# Nanobody swaps against a DUF4145 domain-containing protein

The target is a DUF4145 domain-containing protein from a Berkelbacteria bacterium. Its site is mostly helical, with a short loop, and mixes hydrophobic and charged side chains.

Target sequence: MMKFLLGLLGFKSRSNFKKVDWLAVDVKLRQFNQMSLSADQATKKQLLIQADNLVDQILKQSSTRGQTMGERLKALRSILPSKLYSRLWQAHIKRNELVHESDSFVADWEIQKHLQSFKEAIEYLRGR

Starting nanobody (VHH): QVQLQESGGGLVQAGGSLRLSCAASGTIGRINVMGWYRQAPGKEREFVAAIIRDGIAAYADSVKGRFTISRDNAKNTVYLQMNSLKPEDTAVYYCAVTVKDRDDGRWRYYWGQGTQVTVSS

This is the structural model for those sequences.
């Protein structure tokens, strides 16, 4: 009975991106652009970690489903175009690698690739 | 409904300093971002600086190193310390904030009426 009512609610996967503080997002995106100019590996790693966290902050503010970041990211499969979703997930995997491997390296091309993936996902969600 | 009151503008010689203040009042929810924009005659409004409740701040390239943004959360007030002012900083400076609407949970943008800053050579 309770499961039946929830099953009726296909809409329960709805996220409301109008609840996001988009000005705060813009402040952080400006900070990321400035960080991307650094030659320092620690700054480059922090950039990707912070961009990944920003995506999750957007998901939390929009009430996107999931109790963990991984679950919230999986919910984006039904929201994002499939190629953008794949690129976002690849960026998240790289961020996890940087957090868990103290001797990891991030090349300039990887920074630009994944930063672009995060930015495109964020801009797609803004338009929703 | 939020009301923003800017103060601290005026006329100053190049190389001088000014400190802008903006106090938010009214029936308000949580203020997350507080910031400053400016508009010179014949130009579009442009970003100057903003600060999030958690202290993260960003600056336009043209003012970085010369301007410092800070906030007093207890007074719902944001400050812009403007040092080494140049004639090209001449503009109307607008305060802006984001406030979470209690009724629908959306973040709303509010703007002040602006304060004139004039930098003479």
């Amino acid at each position: 009975m309770m499961k039946f009512l929830l099953g009726l609610l296909g809409f329960k996967s709805r996220s409301n991106f109008k609840k996001v503080d988009w000005l705060a997002v813009d402040v952080k995106l400006r900070q990321f652009n400035q960080m991307s100019l650094s030659a320092d590996q620690a700054t480059k790693k922090q950039l990707l970690i912070q961009a990944d966290n920003l995506v999750d902050q957007i998901l939390k503010q929009s009430s996107t489903r999931g109790q963990t970041m991984g679950e919230r990211l999986k919910a984006l499969r039904s929201i994002l175009p499939s190629k953008l979703y794949s690129r976002l997930w690849q960026a998240h995997i790289k961020r996890n690698e940087l957090v868990h491997e103290s001797d990891s390296f991030v090349a300039d091309w990887e920074i630009q690739k994944h930063l672009q993936s995060f930015k495109e996902a964020i801009e797609y969600l803004r338009g929703r | 409904q939020v009301q923003l009151q800017e103060s601290g503008g005026g006329l100053v010689q190049a190389g001088g300093s000014l400190r802008l203040s903006c106090a938010a009042s009214g029936t308000i929810g949580r203020i997350n971002v507080m910031g400053w924009y400016r508009q010179a005659p014949g130009k579009e409004r442009e970003f100057v600086a903003a600060i999030i409740r958690d202290g993260i701040a960003a600056y336009a390239d043209s003012v970085k190193g010369r301007f410092t943004i800070s906030r007093d959360n207890a007074k719902n007030t944001v400050y812009l310390q403007m040092n080494s002012l140049k004639p090209e900083d001449t503009a109307v400076y607008y305060c802006a904030v984001t406030v979470k609407d209690r009724d629908d949970g959306r973040w709303r943008y509010y703007w002040g009426q602006g304060t004139q800053v004039t930098v003479s050579s």

All structures here are predicted, and every effect on binding is a model's judgement of the interface, not a measurement. Numbering is sequential along each chain, not by an antibody scheme. Every swap is in the binder, and each mutant is compared with the parent sequence, the best design so far.

## V33S and A57I

V33 in CDR1 rests against target L23 and A24, while A57 in CDR2 grazes target V27. The predicted effect is negative. The model cannot place this mutant reliably; losing hydrophobic contact at position 33 is one possible cause.

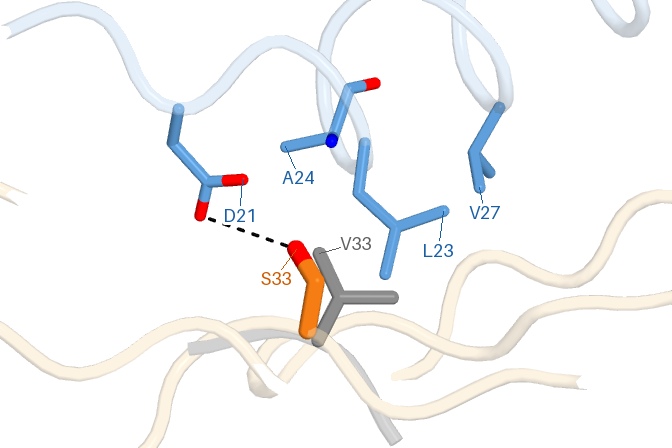
V33S near target D21, L23, A24 and V27, with the old side chain gray, the new one orange and target residues blue. Here and below, any dashes link polar atoms that lie close in one sampled model; the text goes by what most predictions agree on, which may be fewer bonds.

## A58D and T98S

A58 in CDR2 lies against target V27 and R30. T98 in CDR3 hydrogen-bonds to target D21 and touches L23. By the model, the mutant is far less likely to bind. No dependable complex emerges. A charge beside V27 may be costly, as may losing threonine's methyl group.

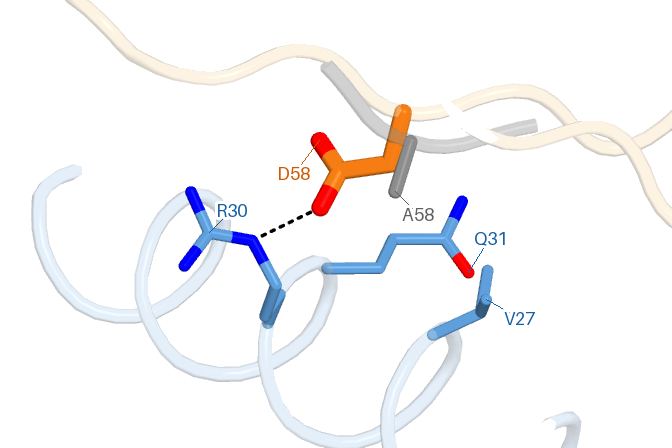
A58D with target V27, R30 and Q31.

## R106D and W107Y

In CDR3, R106 touches target K18, while W107 covers target V20 and D21 and hydrogen-bonds to the K19 backbone. The predicted effect is positive, and this becomes the parent sequence. D106 meets target K19, Y107 touches V20, D21 and Q61, and binder Y109 gains hydrogen bonds to the target backbone. An acid plausibly suits these lysines better than arginine, though neither swap is tested alone.

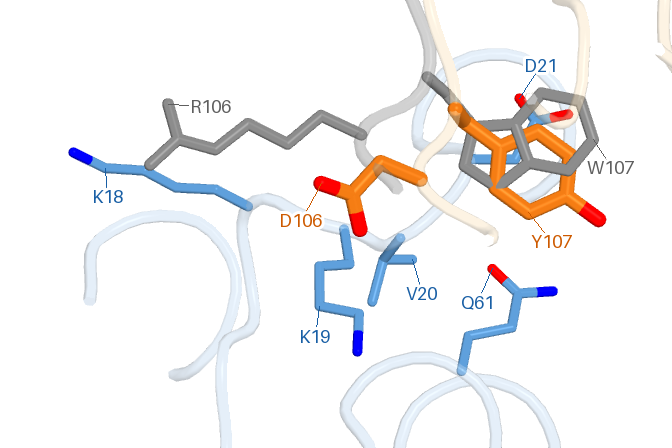
R106D and W107Y with target K18, K19, V20, D21 and Q61.

## T98V and Y109F

T98 hydrogen-bonds to target D21, Y109 to the backbone of target V20 and W22, and both touch L23. The model finds binding far less likely. V98 keeps its neighbours but loses the bond, while F109 only brushes L23. Removing both hydroxyls may leave polar partners such as D21 unsatisfied.

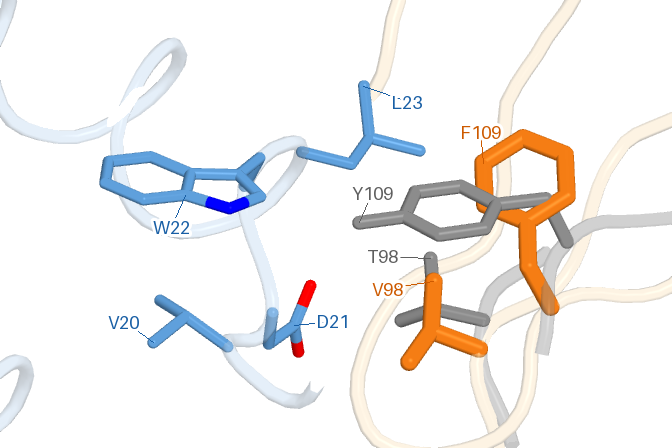
T98V and Y109F with target V20, D21, W22 and L23.

## I56V and Y109R

I56 in CDR2 skims target V27, K28 and Q31; Y109 touches target L23 and bonds to the nearby backbone. The predicted effect is strongly negative. The binder's placement is uncertain, but charged arginine may be a poor partner for L23.

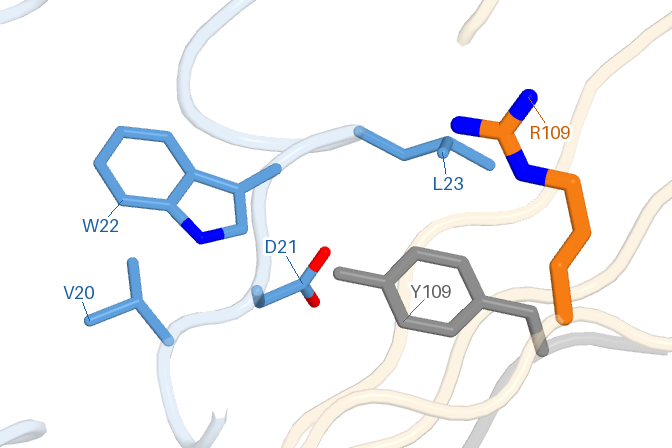
Y109R laid onto the parent's pose, with target V20, D21, W22 and L23.

## N32I and Y109P

N32 in CDR1 hydrogen-bonds to target D21, and Y109 sits against target L23. This pair is far less likely to bind, by the model. There is no reliable pose to inspect. Isoleucine's side chain cannot bond to D21, and proline may distort CDR3.

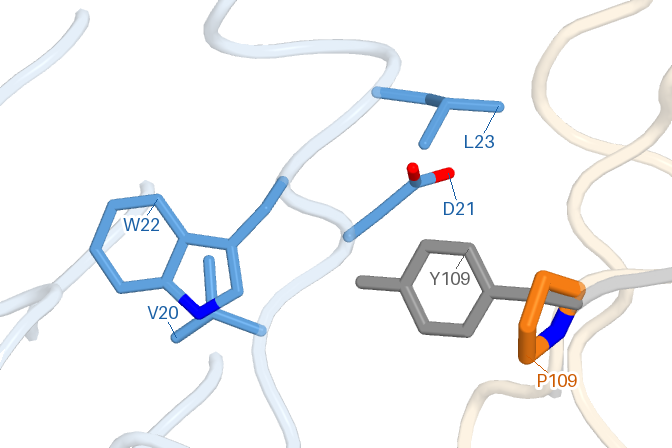
Y109P overlaid on the parent's pose, beside target V20, D21, W22 and L23.

## I52G and Y109F

I52 in CDR2 covers target A24, V27 and K28; Y109 contacts target L23 and the V20 and W22 backbone. The prediction is negative. G52 makes no consistent contact, while F109 stays on L23. The lost isoleucine surface is a plausible cause.

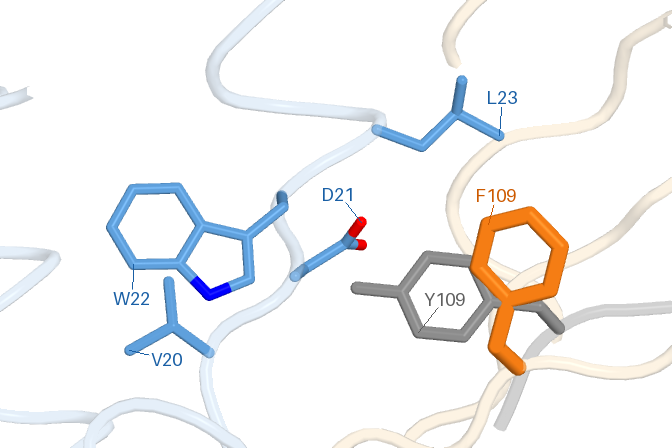
Y109F with target V20, D21, W22 and L23.

## I56V and Y107N

I56 lightly touches target V27, K28 and Q31, and Y107 lies across target V20, D21 and Q61. Predicted binding becomes far less likely. V56 remains peripheral. N107 bonds to the target K19 backbone but no longer reaches Q61, suggesting that a hydrogen bond does not replace the aromatic ring.

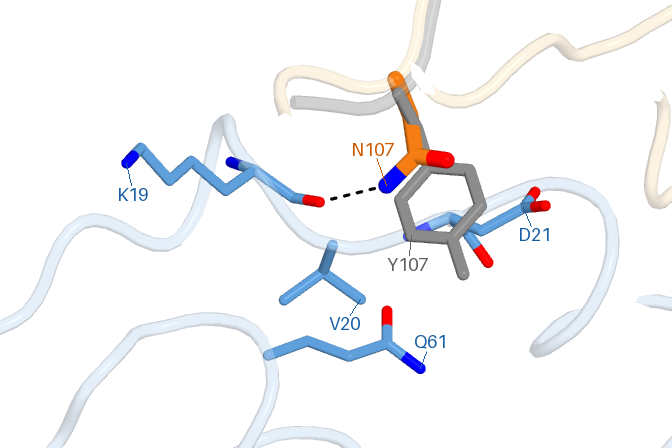
Y107N with target K19, V20, D21 and Q61.

## Y109F

Y109, which touches target L23 and bonds to the V20 and W22 backbone, now changes alone. The model rates the mutant more likely to bind, making it the parent sequence. F109 keeps the L23 contact without those bonds, and binder K64 loses its bond to target Q34. The contacts do not explain the gain. It does suggest that T98V and I52G drove the earlier losses when paired with Y109F.

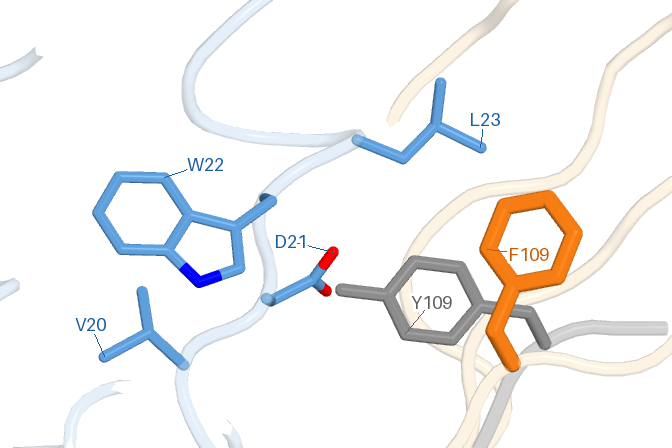
Y109F beside target V20, D21, W22 and L23.

## A57L and F109T

A57 grazes target V27, and F109 leans on target L23. The predicted effect is positive, so both swaps join the parent sequence. L57 brushes V27 and Q31, T109 still meets L23, and binder K64 regains its bond to target Q34. Position 109 apparently needs no ring, although either swap could supply the gain.

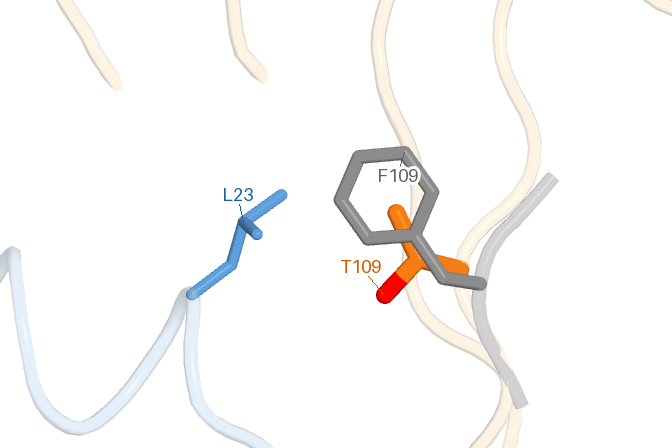
F109T with target L23.

## I56L and T98I

I56 skims target V27, K28 and Q31, while T98 bonds to target D21 and touches L23. The model returns a strongly negative effect. It finds no trustworthy pose. Like valine, isoleucine at position 98 lacks a hydroxyl for D21, which may contribute.

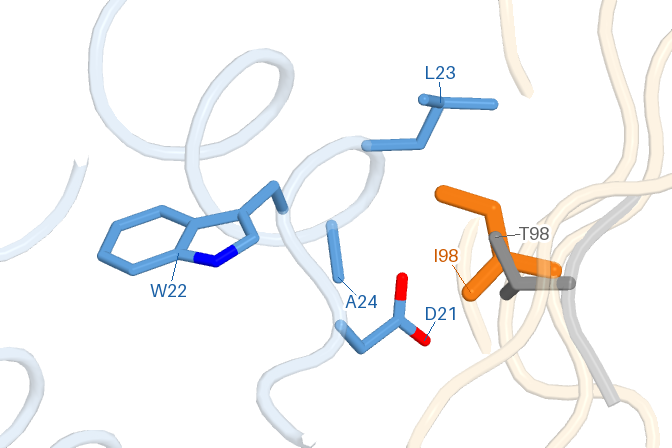
T98I laid onto the parent's pose, with target D21, W22, L23 and A24.

## I52M and Y107E

I52 covers target A24, V27 and K28. Y107 touches target D21 and Q61 and shares a backbone hydrogen bond with K19. The mutant is far less likely to bind, by the model. M52 loses A24, and E107 loses K19 and Q61 while bringing its negative charge close to D21. Repulsion probably adds to the lost contact.

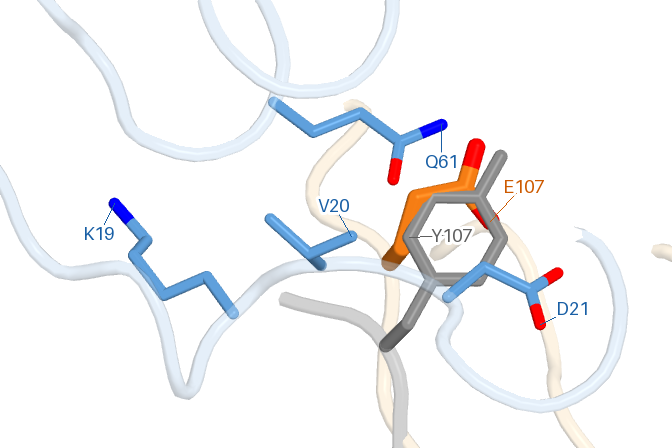
Y107E with target K19, V20, D21 and Q61.

## N32R and L57V

N32 bonds to target D21, and L57 brushes target V27 and Q31. A large negative effect is predicted. R32 forms a salt bridge with D21, but V57 has no stable contact, and binder I52, K64 and T109 lose their interactions with target K28, Q34 and L23, respectively. Accommodating the long arginine may shift the whole interface.

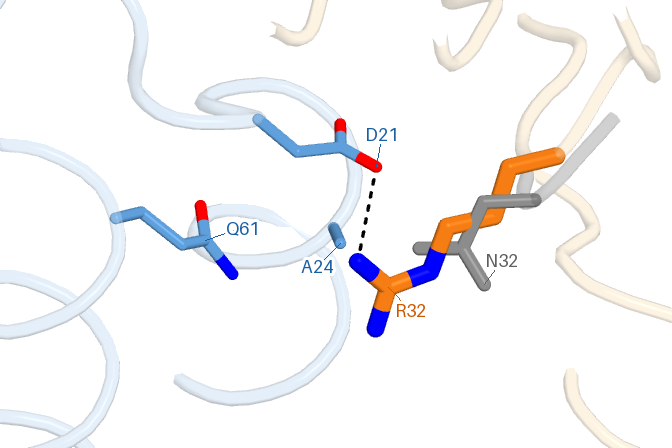
N32R with target D21, A24 and Q61.

## I52F and D106W

I52 sits on target A24, V27 and K28, and D106 forms a salt bridge with target K19. In the model, binding is far less likely. The complex is too uncertain to read. Phenylalanine may crowd the helix, and tryptophan cannot keep the charge pair.

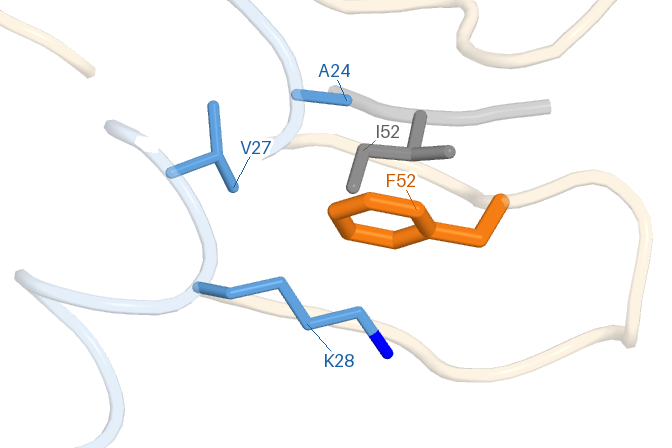
I52F with target A24, V27 and K28.

## L57M and A58Q

L57 lightly contacts target V27 and Q31, while A58 lies against V27 and R30. The predicted effect is about neutral, and the parent sequence stays. M57 has no consistent contact. Q58 keeps V27 and R30, adds Q31 and bonds to target Q34, while binder K64 loses its own Q34 bond. Binder D54 gains a salt bridge with target K28. Gains and losses may cancel.

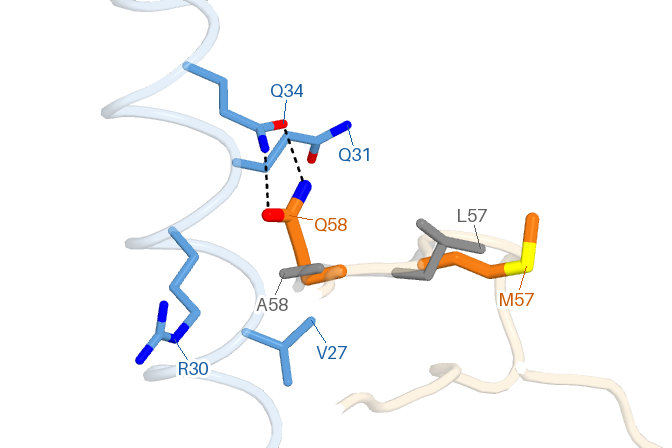
L57M and A58Q with target V27, R30, Q31 and Q34.

## V33D and A50I

V33 rests on target L23 and A24, and A50 in CDR2 just reaches target V27. The prediction is strongly negative. The model settles on no reliable arrangement. Aspartate would put a charge against a hydrophobic patch near target D21, and isoleucine might add crowding.

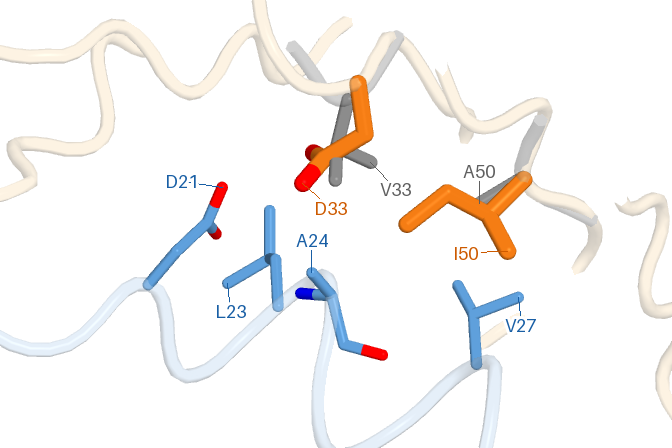
V33D and A50I laid onto the parent's pose, with target D21, L23, A24 and V27.

## The design with A57L, R106D, W107Y and Y109T

The best design overall comes from the A57L and F109T mutant, which also carries R106D and W107Y. By the model, it is far more likely to bind than the starting nanobody, and its interface is predicted with confidence.

Final sequence: QVQLQESGGGLVQAGGSLRLSCAASGTIGRINVMGWYRQAPGKEREFVAAIIRDGILAYADSVKGRFTISRDNAKNTVYLQMNSLKPEDTAVYYCAVTVKDRDDGDYRTYWGQGTQVTVSS

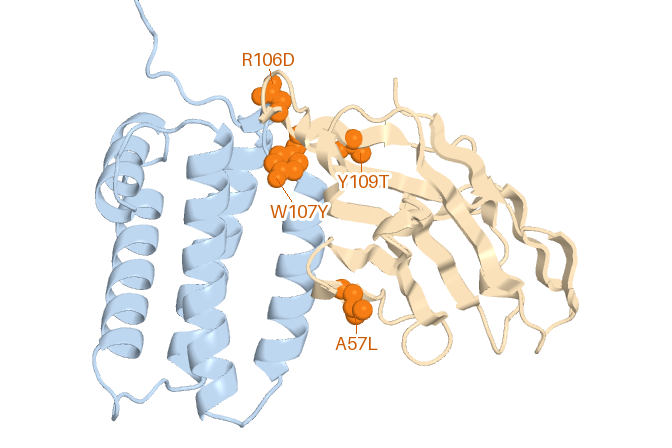
The final complex, with the target pale blue, the binder pale orange and side chains that differ from the start as orange spheres.

## What this target wants from a binder

The predictions favor moderately sized nonpolar side chains over target L23, A24 and V27, notably binder V33 and I52. Binder position 109 also covers L23, where phenylalanine or threonine serves and tyrosine's hydrogen bonds appear dispensable. Binder position 58 accepts alanine or glutamine beside V27 and R30. The framework contributes too, with Y37, F47 and K64 meeting target L23, R30 and Q34.

Around the loop, the favored designs give target D21 compact, neutral hydrogen-bond partners in N32 and T98. They also put an acid at binder position 106 beside target K19, and an aromatic ring at 107 across D21 and Q61.

Most swaps come in pairs, so the cautions are inferences. The predictions disfavor acids at binder positions 33, 58 and 107, small polar residues at 33 and 107, arginine or proline at 109, and the replacements tried for N32, I52 and T98. A new salt bridge or hydrogen bond does not ensure better predicted binding when surrounding contacts are lost.